The starting design is a 116-residue nanobody (VHH) set against a PqqD family protein from Eubacteriales.

Target: MHMPNCFYIDGVKSLIFRQEENCYITFDPINLEFIRLNYIGAEILYCISLNMSYDKMVDYFIEKYCIESDIVKKDIIQFLDGYSCNVLIQEKLSELNFNTILGINI

Starting design: EVQLVESGGGLVQAGGSLRLSCAASGSISSILLMGWYRQAPGKQRVVVASIDSDGDTFYSNSVKGRFTISRDNAKNTVYLQMNSLKPEDTAVYYCWLRDSNNDKYWGQGTQVTVSS

Here is the predicted structure of the unmutated complex.
Amino acid sequence: MHMPNCFYIDGVKSLIFRQEENCYITFDPINLEFIRLNYIGAEILYCISLNMSYDKMVDYFIEKYCIESDIVKKDIIQFLDGYSCNVLIQEKLSELNFNTILGINI
Amino acid sequence: EVQLVESGGGLVQAGGSLRLSCAASGSISSILLMGWYRQAPGKQRVVVASIDSDGDTFYSNSVKGRFTISRDNAKNTVYLQMNSLKPEDTAVYYCWLRDSNNDKYWGQGTQVTVSS
């Protein structure tokens, strides 16, 4: 999938992501700081911005990166659990079937 | 409505080379990803290589350094150059593509047999 220089995720607030060199930069409105995301983390969030469901995202990463399903699933879960702004997109994550696999406290 | 036809398979001695082709035809939207799977006798299909719309390529560990995937966008064709072939590479090779509508298509497969 072609990653754009800039993308956003709609929700309670629009989260905006801008490419800078080897990473993506986004503002964390909870902690009032800018966050750097590596390419894979940004790609996960971009897939979410396109309304890609969990199952479709797993298949996409397996197919694109030629890696095992268990590794893909672990990496997606690990990233989203550790993403500080995940609470701001919980409704979208629920719509895309991520709630059944994430340990996110509401 | 999209059809994928693989060609270029056959019998080759270990250490040899083959080049697979996969031509896409029909009502094709923009192609996002193309790639190859293989299925050895009695085993599940496994990923081999992929190429995205930017031309970035990815390989499974078992084929890195020996196989090269490439594409010709004008012909909607993907290629798999297979060098230094081993008996373990014996399989039916399937191409696949994913278009801009997120629809996925598979070919019928082409047999590759590497004799020891």

Numbering is sequential along each chain and follows no antibody scheme. The nanobody sits on the end of a target helix, from Tyr60 to Tyr65, and on the adjoining Cys66. Its CDR3 and framework Tyr37 meet target Glu63, while CDR1 and CDR2 surround Lys64. All structures and binding outcomes here are predicted, and none is measured. Each variant is made from, and compared with, the best design so far, the incumbent. Edited residues always belong to the binder, and their contact partners to the target.

## Variant 1: positions 52 and 98

The edits are Asp52 to Phe and Arg98 to Asn. Asp52, in CDR2, forms a salt bridge with Lys64, and Arg98, in CDR3, forms one with Glu63. Predicted affinity falls sharply, and the binder cannot be placed reliably. Losing the charge pairing may be responsible, though the edits cannot be separated.

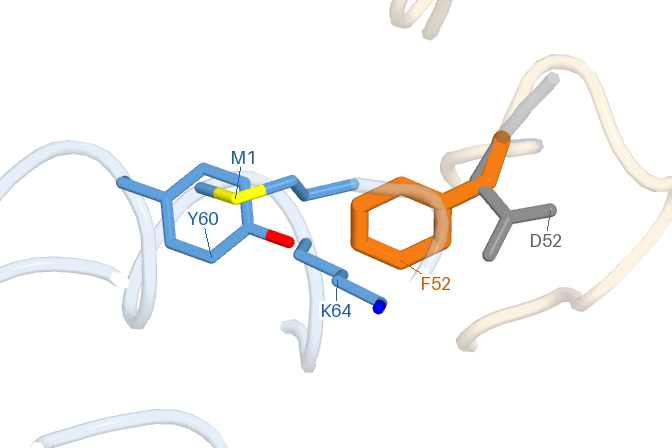
Asp52 to Phe, overlaid on the incumbent's pose near target Met1, Tyr60 and Lys64, with the old side chain gray, the new one orange and target residues blue. The close-ups each come from a single predicted structure, whose polar contacts are dashed; the text goes by what most predictions agree on, which may be fewer bonds.

## Variant 2: positions 50, 54 and 59

Three CDR2 edits come together: Ser50 to Gly, Asp54 to Asn and Tyr59 to Asn. Ser50 lies against Lys64 and hydrogen-bonds to the backbone of Glu63 and Lys64, Asp54 hydrogen-bonds to His2, and Tyr59 grazes Cys66. By the model, the variant is far less likely to bind. No dependable pose emerges. One possible cause is that glycine has no hydroxyl to offer the exposed backbone at the helix end.

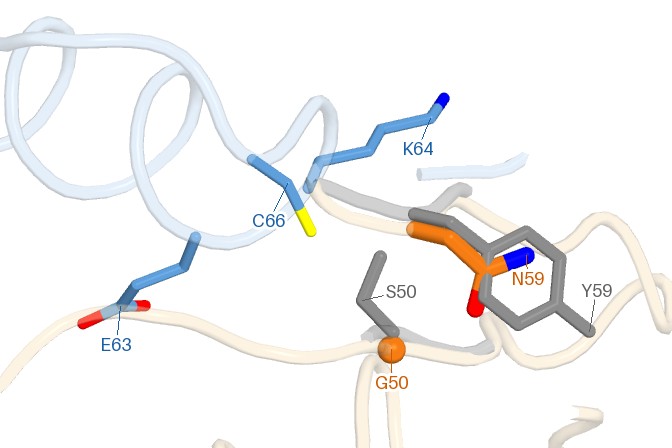
Ser50 to Gly and Tyr59 to Asn, overlaid on the incumbent's pose, with target Glu63, Lys64 and Cys66.

## Variant 3: positions 33, 54 and 104

This variant combines Leu33 to Ile, Asp54 to Ala and Lys104 to Leu. Leu33, in CDR1, rests on Tyr60 and Lys64, Asp54 bonds to His2, and Lys104, in CDR3, forms a salt bridge with Glu63. The modelled interface deteriorates severely, leaving the pose uncertain. Lost polar contacts and altered packing could each contribute.

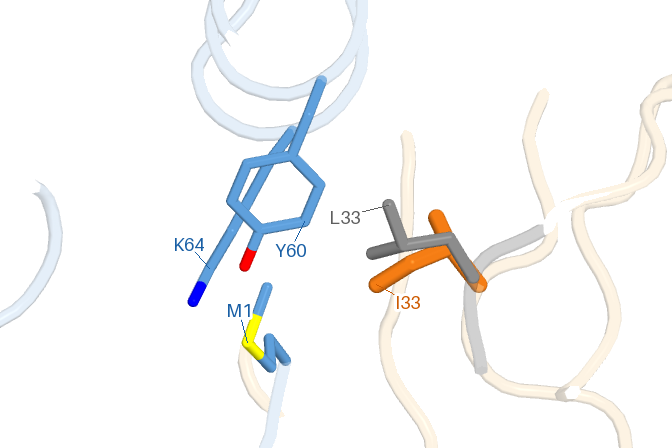
Leu33 to Ile, overlaid on the incumbent's pose, with target Met1, Tyr60 and Lys64.

## Variant 4: position 58

The single edit is Phe58 to Tyr, in CDR2, where the ring lies on Lys64 and Tyr65. Predicted affinity is essentially unchanged, and the incumbent stays. Tyrosine keeps those contacts and reaches Cys66, while binder Tyr37 gains a hydrogen bond to Glu63. The hydroxyl appears to be tolerated without adding much.

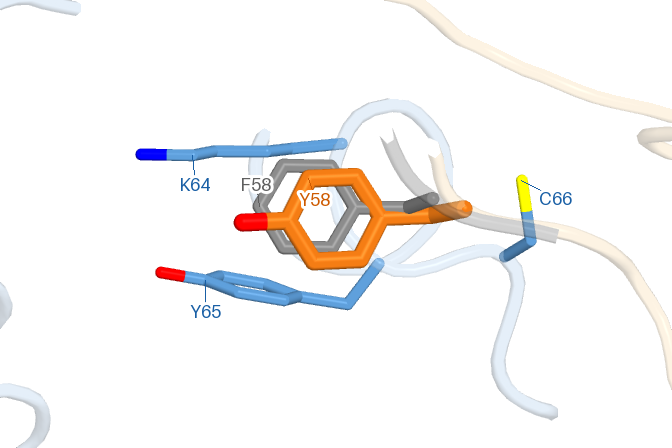
Phe58 to Tyr, with target Lys64, Tyr65 and Cys66.

## Variant 5: position 33

Leu33 to Ile now comes alone, replacing the side chain that rests on Tyr60 and Lys64. Predicted affinity decreases, and the pose is unresolved. Isoleucine is just as hydrophobic but branches closer to the backbone, so this site probably depends on leucine's shape.

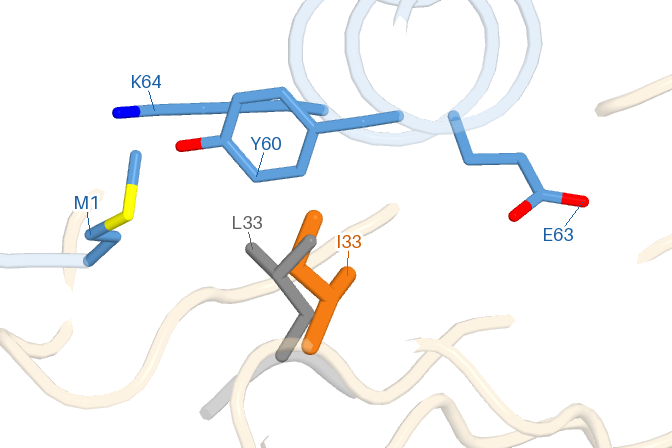
Leu33 to Ile, with target Met1, Tyr60, Glu63 and Lys64.

## Variant 6: positions 58 and 104

Phe58 to Leu replaces the ring on Lys64 and Tyr65, and Lys104 to Asn replaces a charged partner of Glu63. The variant is expected to be a much weaker binder, with no trustworthy placement. Reduced packing, the missing charge or both may account for this.

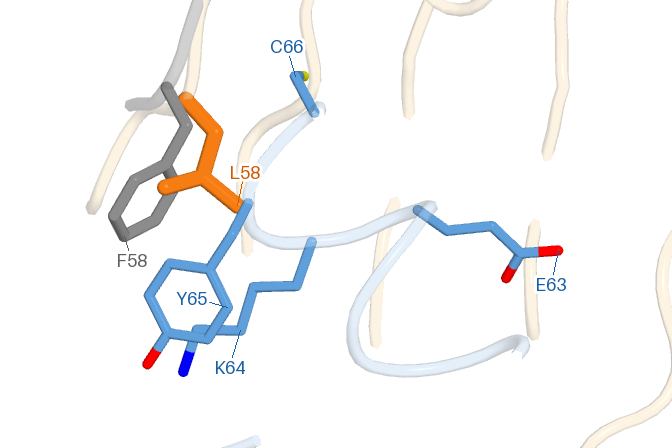
Phe58 to Leu, overlaid on the incumbent's pose, with target Glu63, Lys64, Tyr65 and Cys66.

## Variant 7: positions 33 and 104

Leu33 to Ile, at the contact with Tyr60 and Lys64, is paired with Lys104 to Leu, at the salt bridge with Glu63. Predicted affinity falls steeply, and no firm pose is found. The drop exceeds that for Leu33 to Ile alone, suggesting that the lysine contributes too.

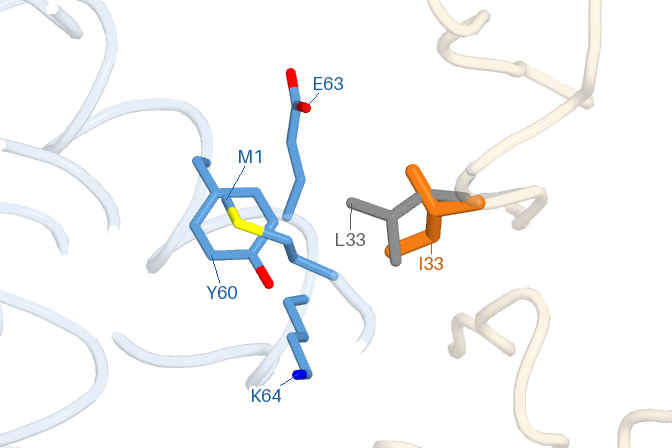
Leu33 to Ile, overlaid on the incumbent's pose, with target Met1, Tyr60, Glu63 and Lys64.

## Variant 8: positions 50, 58 and 104

The edits are Ser50 to Asn, Phe58 to Val and Lys104 to Tyr. The old residues respectively bond to the helix-end backbone, cover Lys64 and Tyr65, and pair with Glu63. The modelled interface deteriorates greatly, and the binder has no settled position. With both sides of the helix end disturbed, no single edit can be blamed.

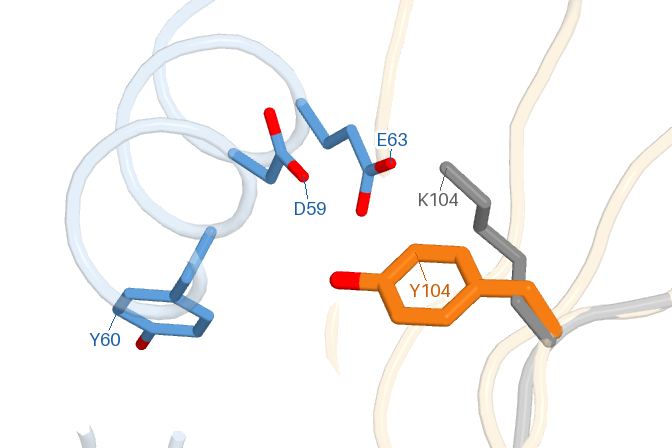
Lys104 to Tyr, overlaid on the incumbent's pose, with target Asp59, Tyr60 and Glu63.

## Variant 9: positions 30, 58 and 102

Ser30 to Arg, Phe58 to Tyr and Asn102 to Tyr each alter a different CDR. Ser30 has no consistent contact, Phe58 lies on Lys64 and Tyr65, and Asn102 brushes Lys56. Predicted affinity rises, and this variant becomes the incumbent. Arg30 still lacks a steady partner, Tyr58 keeps the ring's contacts, and Tyr102 only skims Tyr60. These contacts do not explain the gain, although variant 4 suggests that Tyr58 alone is not its source.

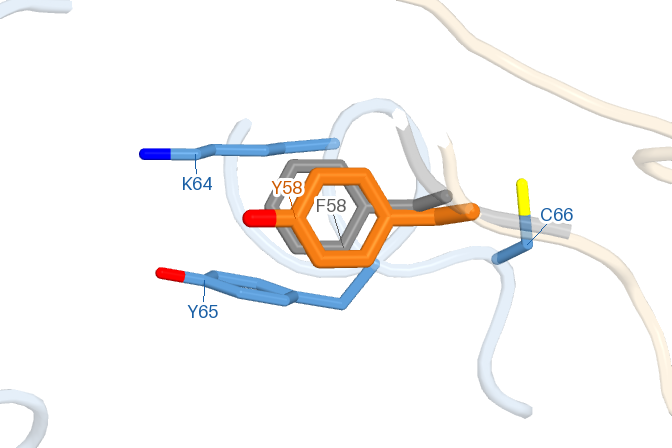
Phe58 to Tyr, with target Lys64, Tyr65 and Cys66.

## Variant 10: positions 98 and 100

Both edits lie in CDR3: Arg98 to Trp and Ser100 to Glu. Arg98 pairs with Glu63, whereas Ser100 has no lasting contact. The modelled interface improves greatly, and both edits are carried forward.

Trp98 lies along Lys56, Asp59 and Tyr60 and hydrogen-bonds to Glu63, while Glu100 finds no regular partner. Binder Tyr102 gains a backbone hydrogen bond to Lys56, and Asp54 loses its bond to His2. The indole plausibly helps by covering the helix face while still donating a hydrogen bond, but it is not tested apart from Glu100.

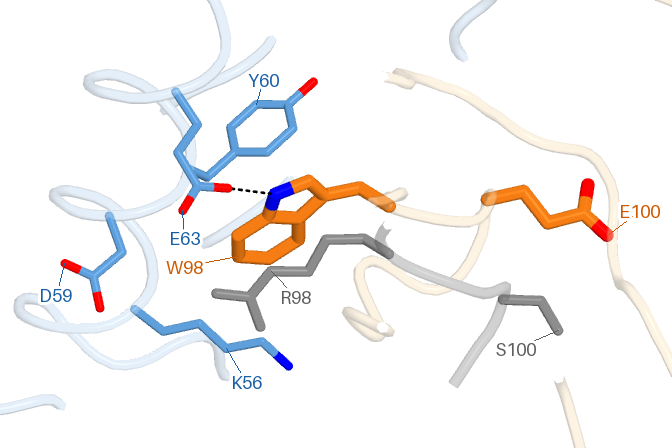
Arg98 to Trp and Ser100 to Glu, with target Lys56, Asp59, Tyr60 and Glu63.

## Variant 11: positions 32 and 58

Leu32 to Ala shortens a CDR1 side chain touching Met1, and Tyr58 to Leu replaces a ring now spanning Lys64, Tyr65 and Cys66. Predicted affinity decreases substantially. Ala32 still meets Met1, as binder Tyr102 now does, but Leu58 retains only Tyr65. Binder Leu33 leaves Tyr60 and Ser50 loses its hold on Lys64, suggesting that the edits together loosen the central packing.

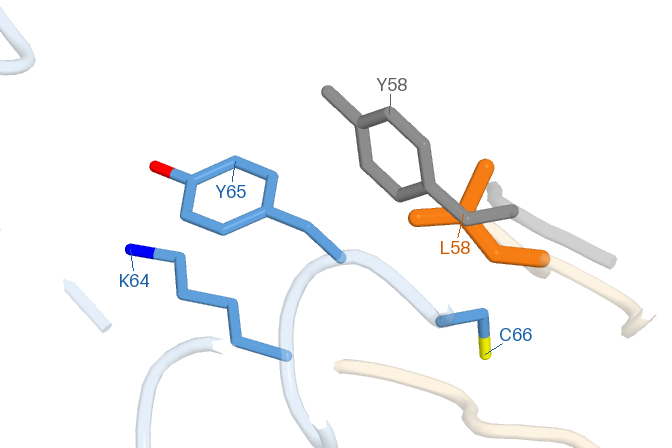
Tyr58 to Leu, with target Lys64, Tyr65 and Cys66.

## Variant 12: position 32

The only edit is Leu32 to Ile, at the contact with Met1. The variant is expected to be a stronger binder and takes over as incumbent. Ile32 sits against His2 and Tyr60 instead, and binder Arg30 now packs against His2, although Trp98 loses Asp59. The branching that seems unsuitable at position 33 may here help seat CDR1 between the target's N-terminus and the helix.

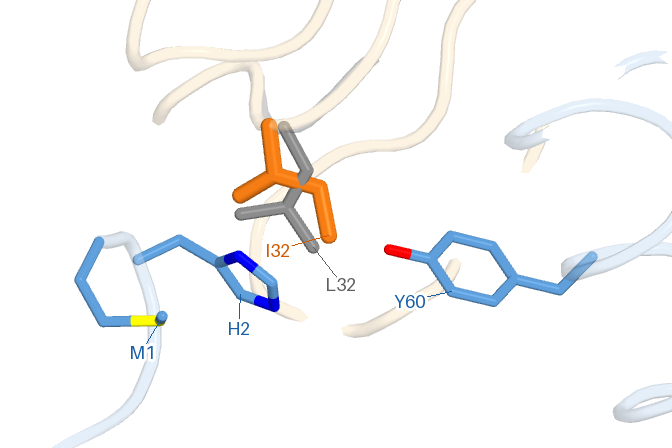
Leu32 to Ile, with target Met1, His2 and Tyr60.

## Variant 13: positions 59 and 102

Tyr59 to Phe accompanies Tyr102 to Arg. Tyr59 only grazes Cys66. In the current incumbent, Tyr102 nestles among Tyr46, Cys47, Leu50, Met52 and Tyr60, hydrogen-bonds to His2 and Glu43, and bonds to Lys56 through its backbone. Predicted affinity falls, so the incumbent stands.

Phe59 remains peripheral. Arg102 keeps much of the packing and bonds to the backbone of His2, but loses Glu43 and Cys47, and binder Arg30 no longer packs against His2. A flexible, charged side chain probably suits this largely hydrophobic pocket less well than tyrosine does.

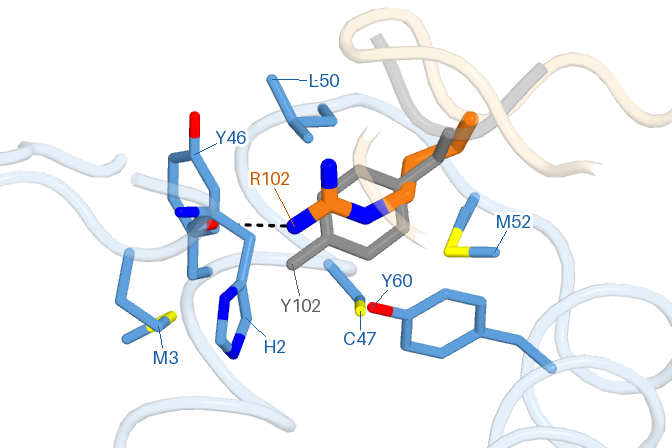
Tyr102 to Arg, with target His2, Met3, Tyr46, Cys47, Leu50, Met52 and Tyr60.

## Variant 14: position 58

Tyr58 to Asn replaces the ring that now rests on Tyr65 and Cys66. Predicted affinity holds about level, and the edit is not carried forward. Asn58 keeps these contacts and adds a hydrogen bond to the backbone of Lys64, while framework Val47 loses contact with Glu63. The new bond may offset the smaller surface, so a ring appears dispensable here.

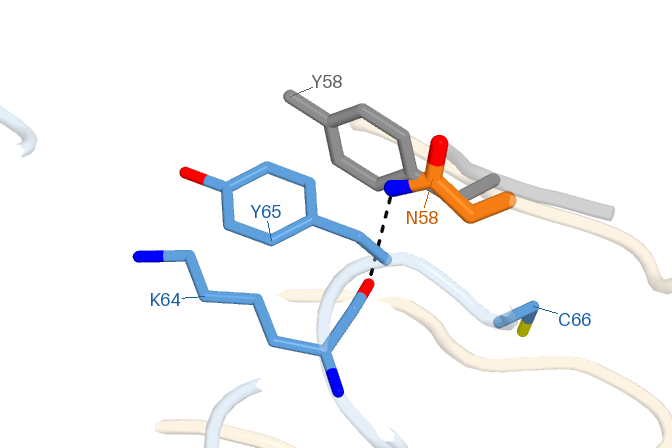
Tyr58 to Asn, with target Lys64, Tyr65 and Cys66.

## Variant 15: positions 58, 98 and 102

The edits are Tyr58 to Met, Trp98 to Met and Tyr102 to Trp. Tyr58 meets Tyr65 and Cys66, Trp98 covers Lys56 and Tyr60 and bonds to Glu63, and Tyr102 fills the pocket beside Tyr46. The model makes this variant much less likely to bind and offers no reliable pose. Methionine cannot match the indole's hydrogen bond, and tryptophan may crowd the pocket, but neither effect is isolated.

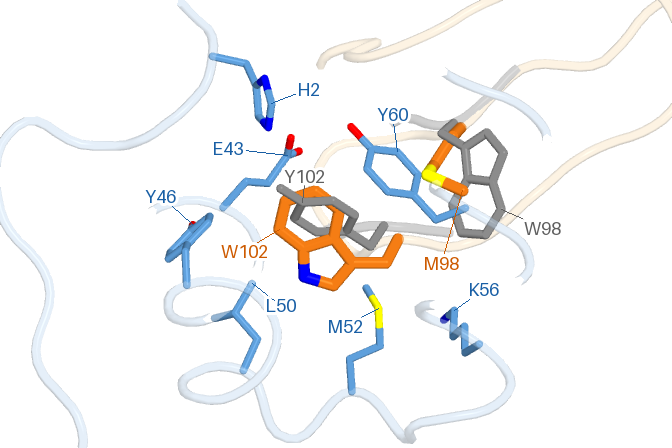
Tyr102 to Trp and Trp98 to Met, overlaid on the incumbent's pose, with target His2, Glu43, Tyr46, Leu50, Met52, Lys56 and Tyr60.

## Variant 16: positions 30, 58 and 102

This variant carries Arg30 to Asp, Tyr58 to Phe and Tyr102 to Thr. Arg30 lies against His2 and bonds to its backbone, Tyr58 touches Tyr65 and Cys66, and Tyr102 occupies the pocket. The modelled interface deteriorates.

Asp30 has no stable contact, and Phe58 lies on Lys64 and Tyr65. Thr102 bonds to Lys56 but keeps only Leu50 and Met52 of the pocket, while binder Ile32 shifts from His2 and Tyr60 to Met1. An underfilled pocket and a displaced CDR1 are both plausible causes.

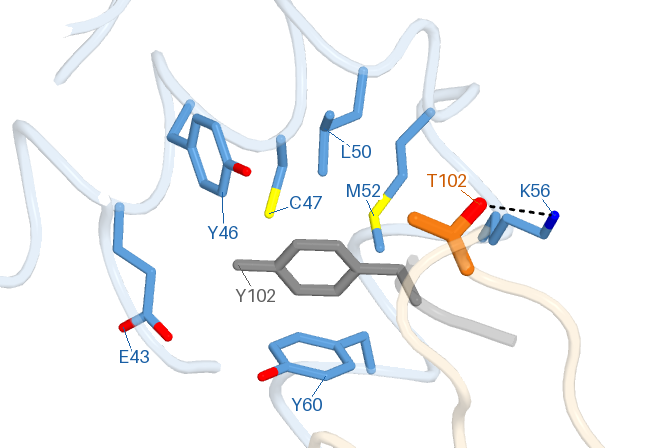
Tyr102 to Thr, with target Glu43, Tyr46, Cys47, Leu50, Met52, Lys56 and Tyr60.

## Variant 17: positions 33, 50 and 53

Leu33 to Phe, Ser50 to Tyr and Ser53 to Pro are made together. Leu33 rests on Tyr60 and Lys64, Ser50 lies against Lys64 and bonds to its backbone, and Ser53 brushes His2. Predicted affinity decreases sharply, with no credible pose. The new rings may crowd Lys64, and proline may distort CDR2.

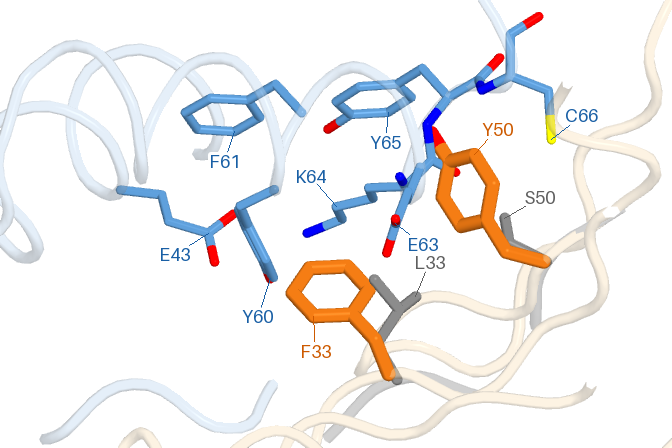
Ser50 to Tyr and Leu33 to Phe, overlaid on the incumbent's pose, with target Glu43, Tyr60, Phe61, Glu63, Lys64, Tyr65 and Cys66.

## The resulting design

The best design overall is variant 12, which carries Ser30 to Arg, Leu32 to Ile, Phe58 to Tyr, Arg98 to Trp, Ser100 to Glu and Asn102 to Tyr. Its interface is modelled with confidence, and it is expected to be a much stronger binder than the starting design.

Final design: EVQLVESGGGLVQAGGSLRLSCAASGSISRIILMGWYRQAPGKQRVVVASIDSDGDTYYSNSVKGRFTISRDNAKNTVYLQMNSLKPEDTAVYYCWLWDENYDKYWGQGTQVTVSS

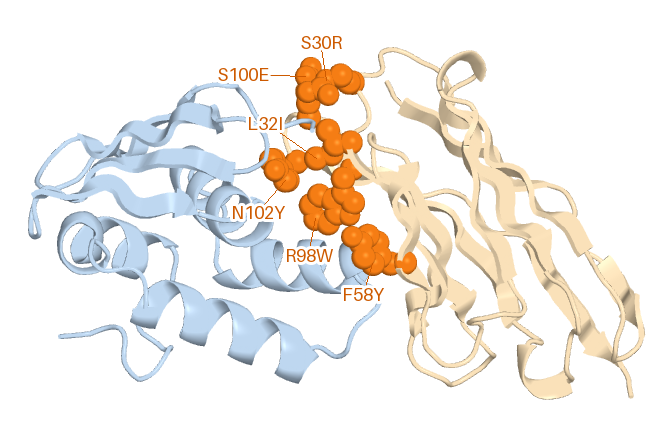
The whole final complex, with the target pale blue, the binder pale orange and side chains that differ from the start as orange spheres.

The predictions favor a binder that holds the helix end and extends over the neighboring hydrophobic surface. In CDR3, they favor Trp98 across target Lys56 and Tyr60, Tyr102 in the pocket by target Tyr46 and Leu50 with its hydroxyl free to hydrogen-bond, and a positive Lys104 beside target Glu63. Binder Trp96 and Val47 also pack at the helix end, but are never varied.

In CDR1, single edits support isoleucine at 32 and leucine at 33, both against target Tyr60, with Arg30 reaching target His2 nearby. In CDR2, a small, polar Ser50 appears to suit the backbone of target Lys64. Position 58 accepts phenylalanine or tyrosine in the starting design, and tyrosine or asparagine in the final one.

The predictions argue against isoleucine at 33. Less certainly, because these edits always come with others, they disfavor replacing Ser50 or Asp52, removing the charge at 104, placing leucine, valine or methionine at 58, and exchanging Tyr102 for a small, charged or bulkier residue.